# Substitutions in a nanobody against the reductase component of p-hydroxyphenylacetate 3-hydroxylase

Target, the reductase component (possibly one domain of it): MTATPDLAPAPTAATPELFRSVFRRHAAGVAVITAAGERPVGFTATSLTSVAAEPPLISFGVGTSSSSWPVLSRAAYVGVHILGEHQQELAATFARSGADRFGPSTDWSSGPEGVPLLADVSAWLVCRVVSRVPAGDHRIVIAEAVAGSPSGAGRPLVYHQGRFTALRD

Starting nanobody: QVKLQESGGGLVQPGESLTLSCAVSVRLFDLYSLGWYRQAPGKQREMVASISIGGSTKYLDSVKGRFTVSRDNTKNTVKLQMNSLKPEDTAIYYCNAKRFKNGKELDYWGQGTQVTVSS

Structure prediction before any mutation:
């Protein structure tokens, strides 16, 4: 973008490039969402939101072209995992297209309602899906927490400037 | 190595209470389902109480309302509060921990603690 010496450039249209540039500035926690199907599925999400405490509601976005969407579109329950700073590789695996996400290198258990629960996370929830709201080529999934564990002690994994990082002391 | 160590057994009179405790030395305790089983002489081992990963409990019908299972994920313990004890509750009580890790069942047992309710 080029400006004359006397004037700042006008705001540009919200192209995908502009949108991505703006969101590189937005720091986000890193979560992994899981669901049971004939095979377990899961994906890395930076859109997890705490919506309400009473009832305990969360939301997240998922693309309808995601390999996880066929299972997530019909799942009654999902797992929600807040990743710790030591889990960058786990986050990358669940973000990478074609990865063997539930292969031998991934430590996980079947949890309540059959939901896959990932090991060593900072905290996890099992949530019952309430609604799936259309949002372009995405759906906003709203779900109610029914069980969870805040057992992890680690500092959170953060996504900022297009990379995984940790909080500074 | 995984170890399950029961404590709190003993000899009591009918109507009295006992609390059994089990220390479970595992990583990722919050990913285990936990339970208490018992075996009286000449009988098969039977489930008395269980508590799932999500905290849901199940009880043997004959102990419902008298026994309460609980878990403490910060101390890695599972407890069985046994109230209104009866002679038929006399048995060795075993702590159990189960996890379905990557589709495979891990199933661990303690050595048991004796509970005797005299007549």
């Amino acid at each position: 973008m080029t400006a004359t010496p006397d004037l700042a450039p006008a705001p540009t249209a919200a192209t995908p490039e502009l949108f991505r540039s703006v969101f590189r500035r937005h720091a986000a926690g890193v979560a992994v969402i899981t669901a049971a199907g004939e095979r377990p599925v899961g994906f890395t999400a930076t859109s997890l939101t705490s919506v309400a405490a009473e009832p305990p509601l969360i939301s997240f976005g998922v693309g309808t072209s995601s390999s996880s969407w066929p299972v997530l579109s019909r799942a009654a329950y999902v797992g929600v995992h807040i990743l710790g700073e030591h889990q960058q590789e786990l986050a990358a695996t669940f973000a990478r297209s074609g990865a063997d996400r539930f292969g031998p290198s991934t430590d996980w258990s079947s949890g309540p309602e059959g939901v896959p629960l990932l090991a060593d996370v900072s905290a996890w929830l099992v949530c019952r899906v309430v609604s799936r709201v259309p949002a372009g080529d995405h759906r906003i999934v709203i779900a109610e927490a029914v069980a969870g564990s805040p057992s992890g002690a680690g500092r959170p994994l953060v996504y900022h400037q297009g990379r995984f990082t940790a909080l500074r002391d | 190595q995984v170890k399950l160590q029961e404590s709190g057994g003993g000899l009591v009179q009918p109507g009295e209470s006992l609390t059994l405790s089990c220390a479970v030395s595992v990583r990722l305790f919050d990913l285990y389902s936990l339970g208490w089983y018992r075996q009286a002489p000449g009988k098969q081992r039977e489930m008395v109480a269980s508590i799932s990963i999500g905290g849901s409990t199940k009880y043997l019908d004959s102990v419902k309302g008298r026994f309460t299972v609980s878990r403490d994920n910060t101390k890695n313990t599972v407890k069985l509060q046994m109230n209104s004890l009866k002679p038929e509750d006399t048995a060795i009580y075993y702590c159990n921990a189960k996890r379905f890790k990557n589709g495979k069942e891990l199933d661990y047992w303690g050595q048991g603690t004796q509970v005797t309710v005299s007549s």

The target site comprised strand residues, including Trp108 to Pro112, Leu117, Trp124 and Ser149, and loop residues, including Asp107, Ala119, Asp120 and Ser151. All three of the nanobody's CDR loops reached it. Numbering is sequential along each chain rather than by an antibody scheme.

All structures and binding effects here were computed, not measured, and may be mistaken. Each round altered the parent sequence, the best design up to that point.

## Round 1: R99I

Arg99, in the nanobody's CDR3, formed a salt bridge with target Asp107 and a hydrogen bond to Ser109. With R99I, the design was predicted to bind far worse and was dropped. No reliable complex emerged, plausibly because isoleucine can supply neither the charge nor the hydrogen bond.

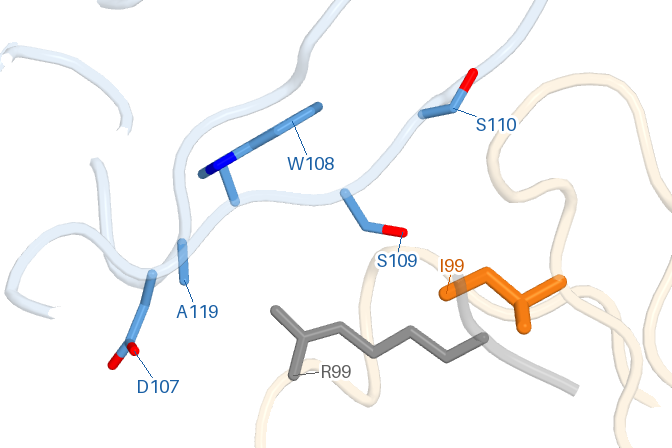
R99I near target Asp107 and Ser109, with the old side chain gray, the new one orange and target residues blue. Here and below, any dashes link polar atoms that lie close in one sampled model; the discussion ignores those that don't recur across predictions.

## Round 2: F100N

Phe100, next along CDR3, made a main-chain hydrogen bond with the backbone of target Ser110. F100N came out ahead in the prediction and became the parent sequence. The backbone of Asn100 bonded to target Ser109 instead. The aromatic ring had made no evident contact, so a smaller polar residue may have let the loop settle more comfortably.

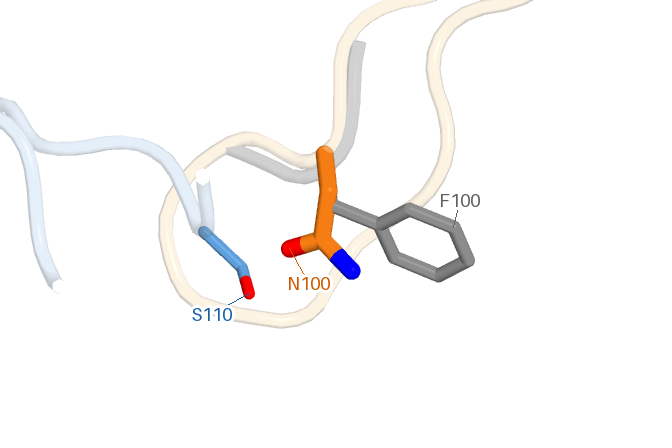
F100N beside target Ser110.

## Round 3: L31V + N100Q

In CDR1, Leu31 rested against target Leu117, Ala119 and Trp124, while nanobody Asn100 held its backbone bond to Ser109. L31V + N100Q scored far below the parent and was discarded. The binder could not be placed with confidence. Valine may have been too short for that hydrophobic patch, although the glutamine could also have been responsible.

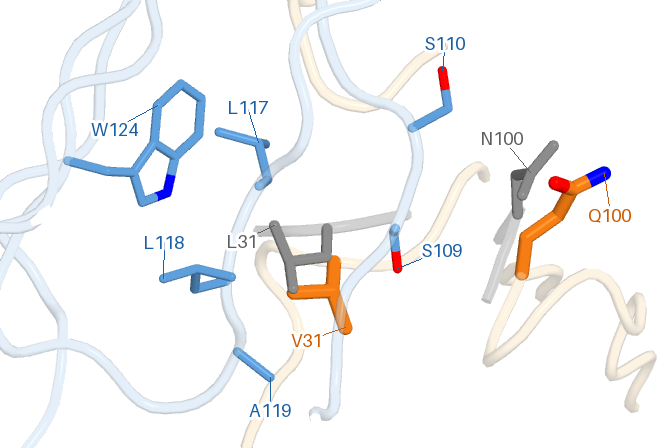
L31V + N100Q with target Ser109, Leu117, Ala119 and Trp124.

## Round 4: L28A + S52G

Leu28 in CDR1 lay against target Ala119 and Asp120, and Ser52 in CDR2 had no lasting target contact. With L28A + S52G, the modelled interaction got stronger, and both were carried forward.

Ala28 only grazed the same residues, and Gly52 still had no steady partner. Nanobody Leu31 gained contact with target Ser109, and framework Asn73 replaced Asp30 in bonding to target Ser149, while nanobody Asn102 lost its bond to the Thr106 backbone. Smaller side chains may have allowed a better fit, but neither substitution could be credited alone.

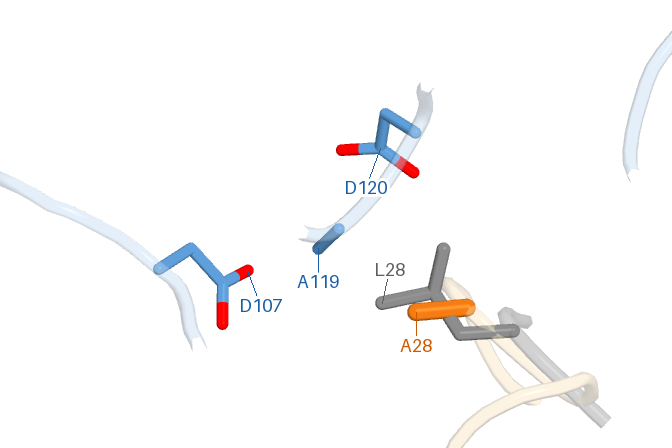
L28A near target Asp107, Ala119 and Asp120.

## Round 5: N100S

Nanobody Asn100 bonded to target Ser109 through its backbone. N100S scored level with the parent, which was retained. Serine preserved that bond, suggesting that either small polar side chain could serve where the main chain made the contact.

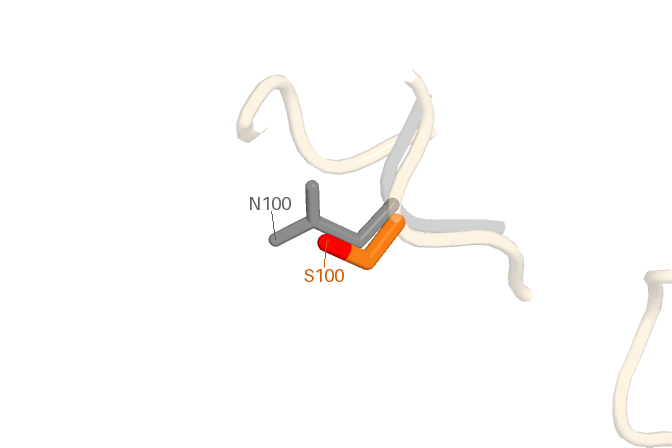
N100S, with no target residue close enough to be drawn.

## Round 6: L31F + N102T

Nanobody Leu31 contacted target Ser109, Leu117 and Ala119. Asn102 in CDR3 nestled against target Trp108 and hydrogen-bonded to it, including backbone to backbone. The calculation strongly disfavored L31F + N102T, so the parent stayed.

Phe31 spread over target Leu117, Leu118, Ala119 and Trp124, but Thr102 merely brushed Thr106 and Trp108. Losing the Trp108 bonds may have outweighed the wider hydrophobic contact, or the ring itself may have fitted poorly.

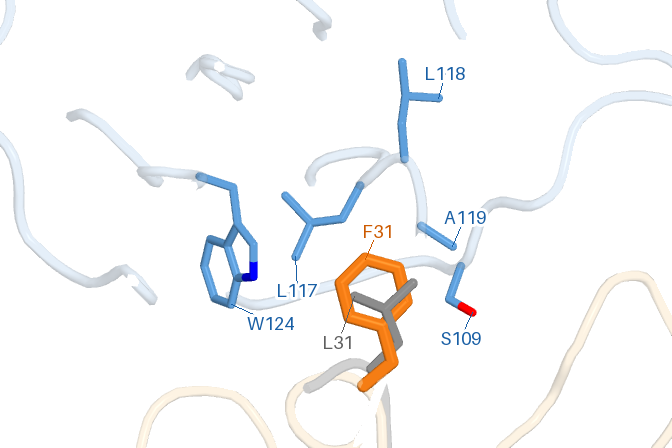
L31F among target Ser109, Leu117, Leu118, Ala119 and Trp124.

## Round 7: R27G + G54I

In the parent, CDR1 Arg27 formed salt bridges with target Asp107 and Asp120, while CDR2 Gly54 lightly touched Pro112 and Ala147. R27G + G54I came out behind in the prediction and was not kept.

Ile54 made fuller contact with those two target residues, but its neighbor Ile53 lost contact with Pro112, and Gly27 formed no salt bridges. The added hydrophobic contact probably did not repay the lost charge pairing, though the two effects were not separated.

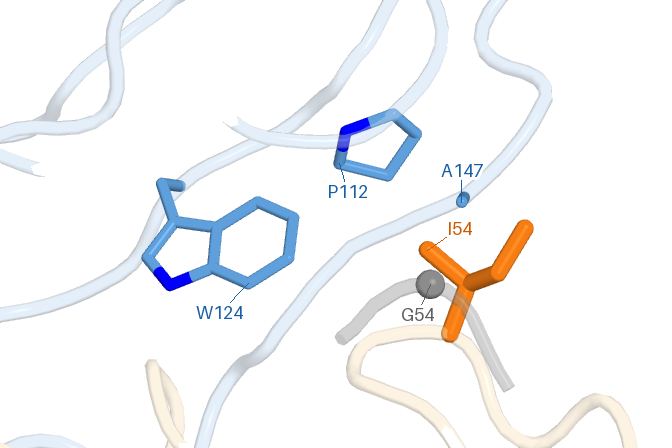
G54I beside target Pro112, Trp124 and Ala147.

## Round 8: D30L

Asp30 in CDR1 hydrogen-bonded to target Trp124 and Ser151. After D30L, the modelled interaction became much weaker, and the substitution was rejected. Leu30 only skimmed these residues and nearby Ser149 and Gly152. Leucine resembles aspartate in shape but has no side-chain oxygens to accept hydrogen bonds, which likely explained the loss.

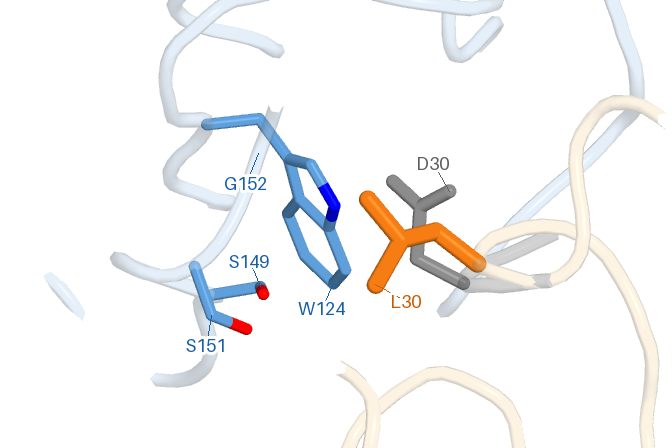
D30L near target Trp124, Ser149, Ser151 and Gly152.

## Round 9: A28S

Nanobody Ala28 made only glancing contact with target Ala119 and Asp120. A28S left predicted binding essentially unchanged, and alanine stayed. Ser28 did gain a hydrogen bond to Asp120, but such a bond may do little more than replace one to water.

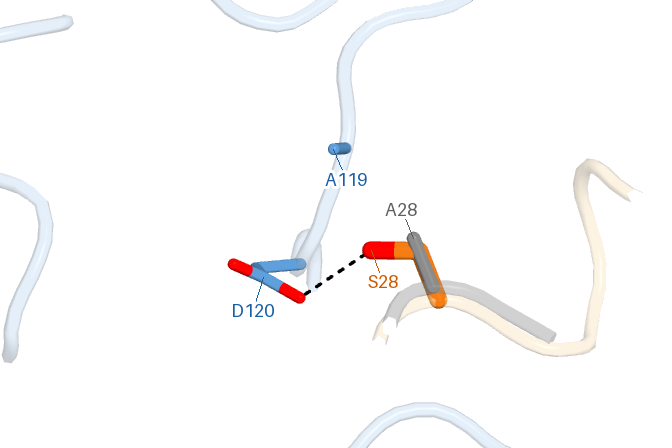
A28S next to target Ala119 and Asp120.

## Round 10: D30N + L31W

Nanobody Asp30 bonded to target Trp124 and Ser151, and Leu31 sat against Ser109, Leu117 and Ala119. D30N + L31W scored far below the parent and was set aside. The model found no dependable binding arrangement. Removing the negative charge, crowding the patch with tryptophan, or both could have caused this.

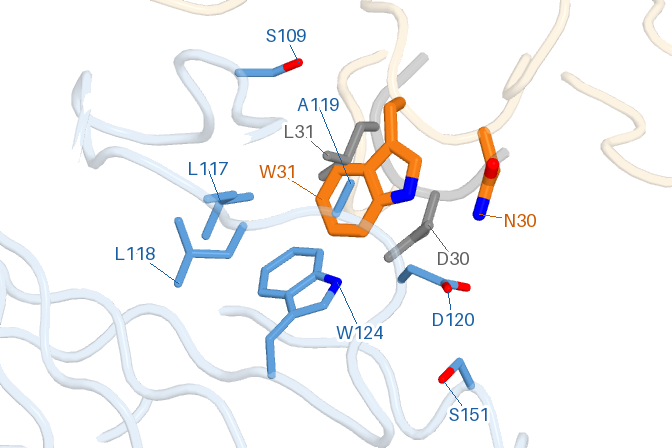
D30N + L31W with target Leu117, Ala119, Trp124 and Ser151.

## Round 11: L31F + R99W

This pair replaced nanobody Leu31, on the patch around target Leu117, and Arg99, the partner of target Asp107 and Ser109. L31F + R99W was predicted to bind far worse and was abandoned. Its position on the target was uncertain. Phe31 had still allowed a complex in round 6, which cast suspicion on the loss of arginine without isolating it.

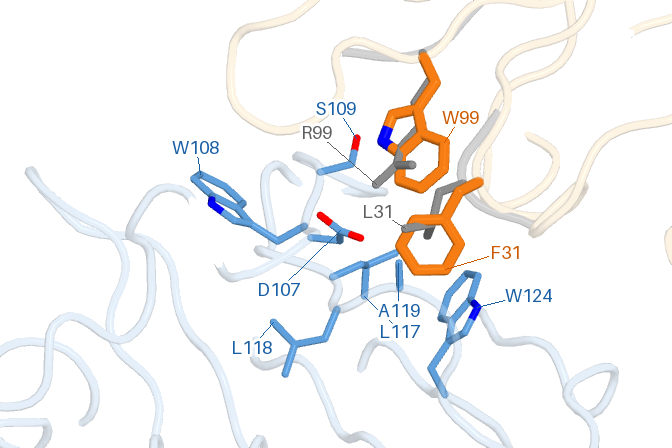
L31F + R99W with target Asp107, Ser109, Leu117 and Trp124.

## Round 12: D30S + R99V

Nanobody Asp30 held target Trp124 and Ser151, while Arg99 held Asp107 and Ser109. D30S + R99V fell far behind in the prediction, leaving the parent in place.

The binder shifted: Ser30 bonded to target Asp120, Val99 scarcely reached Ser109, and Arg27 lost its salt bridge with Asp120. Removing two polar anchors probably let the nanobody slide, and its new contacts did not compensate.

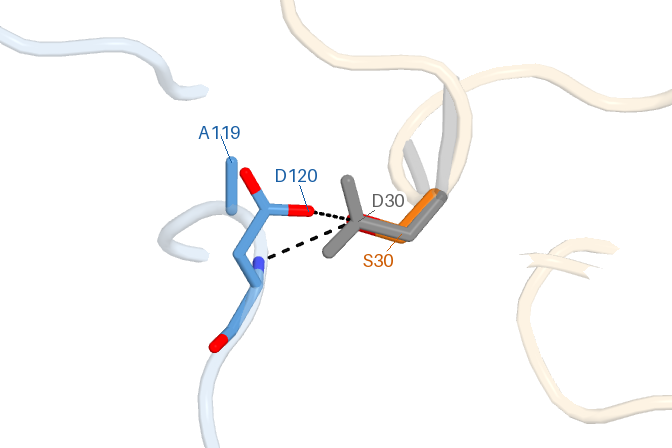
D30S near target Ala119 and Asp120, with the old binder laid onto the new pose.

## Round 13: D30E + G52S

Nanobody Asp30 bonded to target Trp124 and Ser151, whereas Gly52 had no consistent contact. D30E + G52S was disfavored by the calculation and was not adopted.

Glu30 bonded to the backbone of target Asp120 instead, bringing two negative charges close together. The longer side chain seemed to miss aspartate's partners and invite repulsion. The restored Ser52 still lacked a steady contact, but an indirect effect could not be excluded.

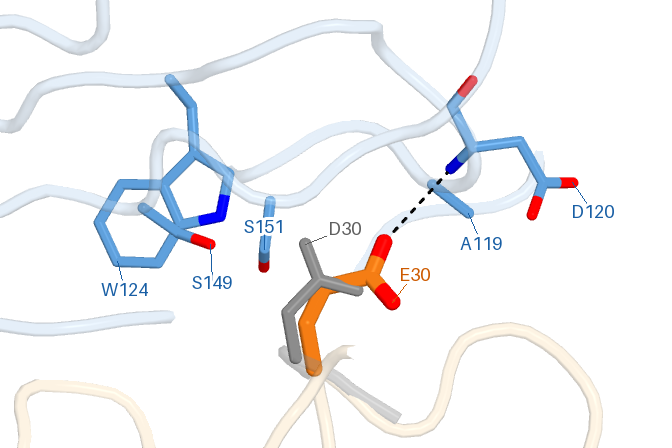
D30E near target Asp120, Trp124 and Ser151.

## Round 14: R99M

Nanobody Arg99 paired with target Asp107 and hydrogen-bonded to Ser109. With R99M, the modelled interaction got much weaker, so arginine remained. Met99 lay against Ser109 without either bond, and nanobody Leu31 and Asn100 lost their contacts with that serine. Methionine is long and flexible too, so arginine's charged, hydrogen-bonding tip appeared to be what mattered.

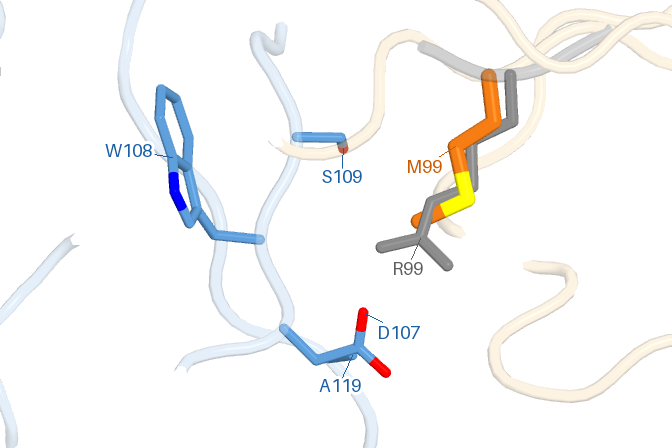
R99M beside target Asp107, Trp108 and Ser109.

## Round 15: L31K

Nanobody Leu31 covered target Ser109, Leu117 and Ala119. L31K scored far below the parent and was discarded. No trustworthy complex was obtained. Burying a charge against this largely nonpolar patch was probably costly, even with acidic target residues nearby.

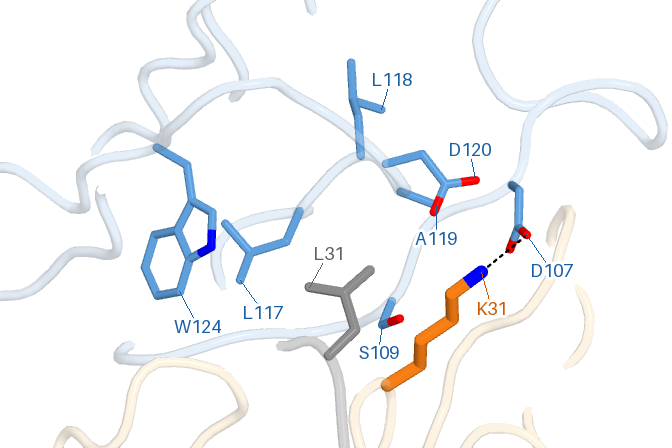
L31K among target Asp107, Ser109, Leu117, Ala119 and Asp120.

## The final design

The best design came from round 4 and carried L28A + S52G + F100N. It was predicted to bind far better than the starting nanobody, with moderate confidence in the modelled interface.

Final sequence: QVKLQESGGGLVQPGESLTLSCAVSVRAFDLYSLGWYRQAPGKQREMVASIGIGGSTKYLDSVKGRFTVSRDNTKNTVKLQMNSLKPEDTAIYYCNAKRNKNGKELDYWGQGTQVTVSS

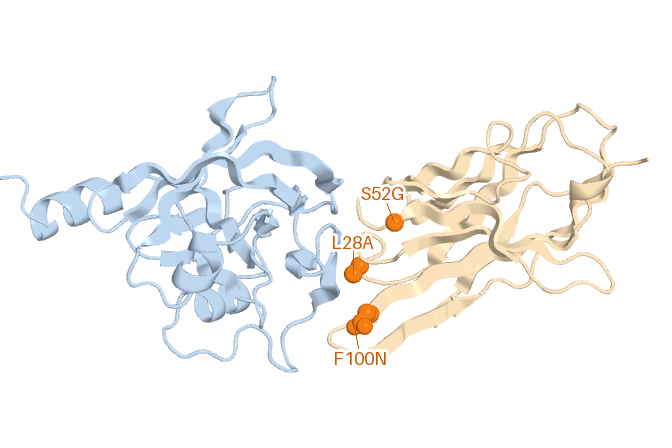
The final complex, with the target pale blue, the binder pale orange and side chains that differ from the start as orange spheres.

## What this target wants from a binder

The predictions favored three nanobody anchors, each supported by a single substitution: Arg99 for target Asp107 and Ser109, a short acidic Asp30 for Trp124 and Ser151, and hydrophobic Leu31 for the patch around Leu117 and Ala119. Paired substitutions also argued, less firmly, for keeping Arg27 beside the target's two aspartates and Asn102 against Trp108. Nanobody Ile53, on target Pro112 and Trp124, and Asn73, bonded to Ser149, completed the interface but were never varied.

Around these anchors, the calculation favored small residues: asparagine or serine at 100, and alanine or serine at 28 together with glycine at 52. It disfavored nonpolar replacements at 30 or 99 and lysine at 31, and every design that changed any of those three positions came out behind. An extra hydrogen bond or wider hydrophobic contact did not by itself ensure better predicted binding.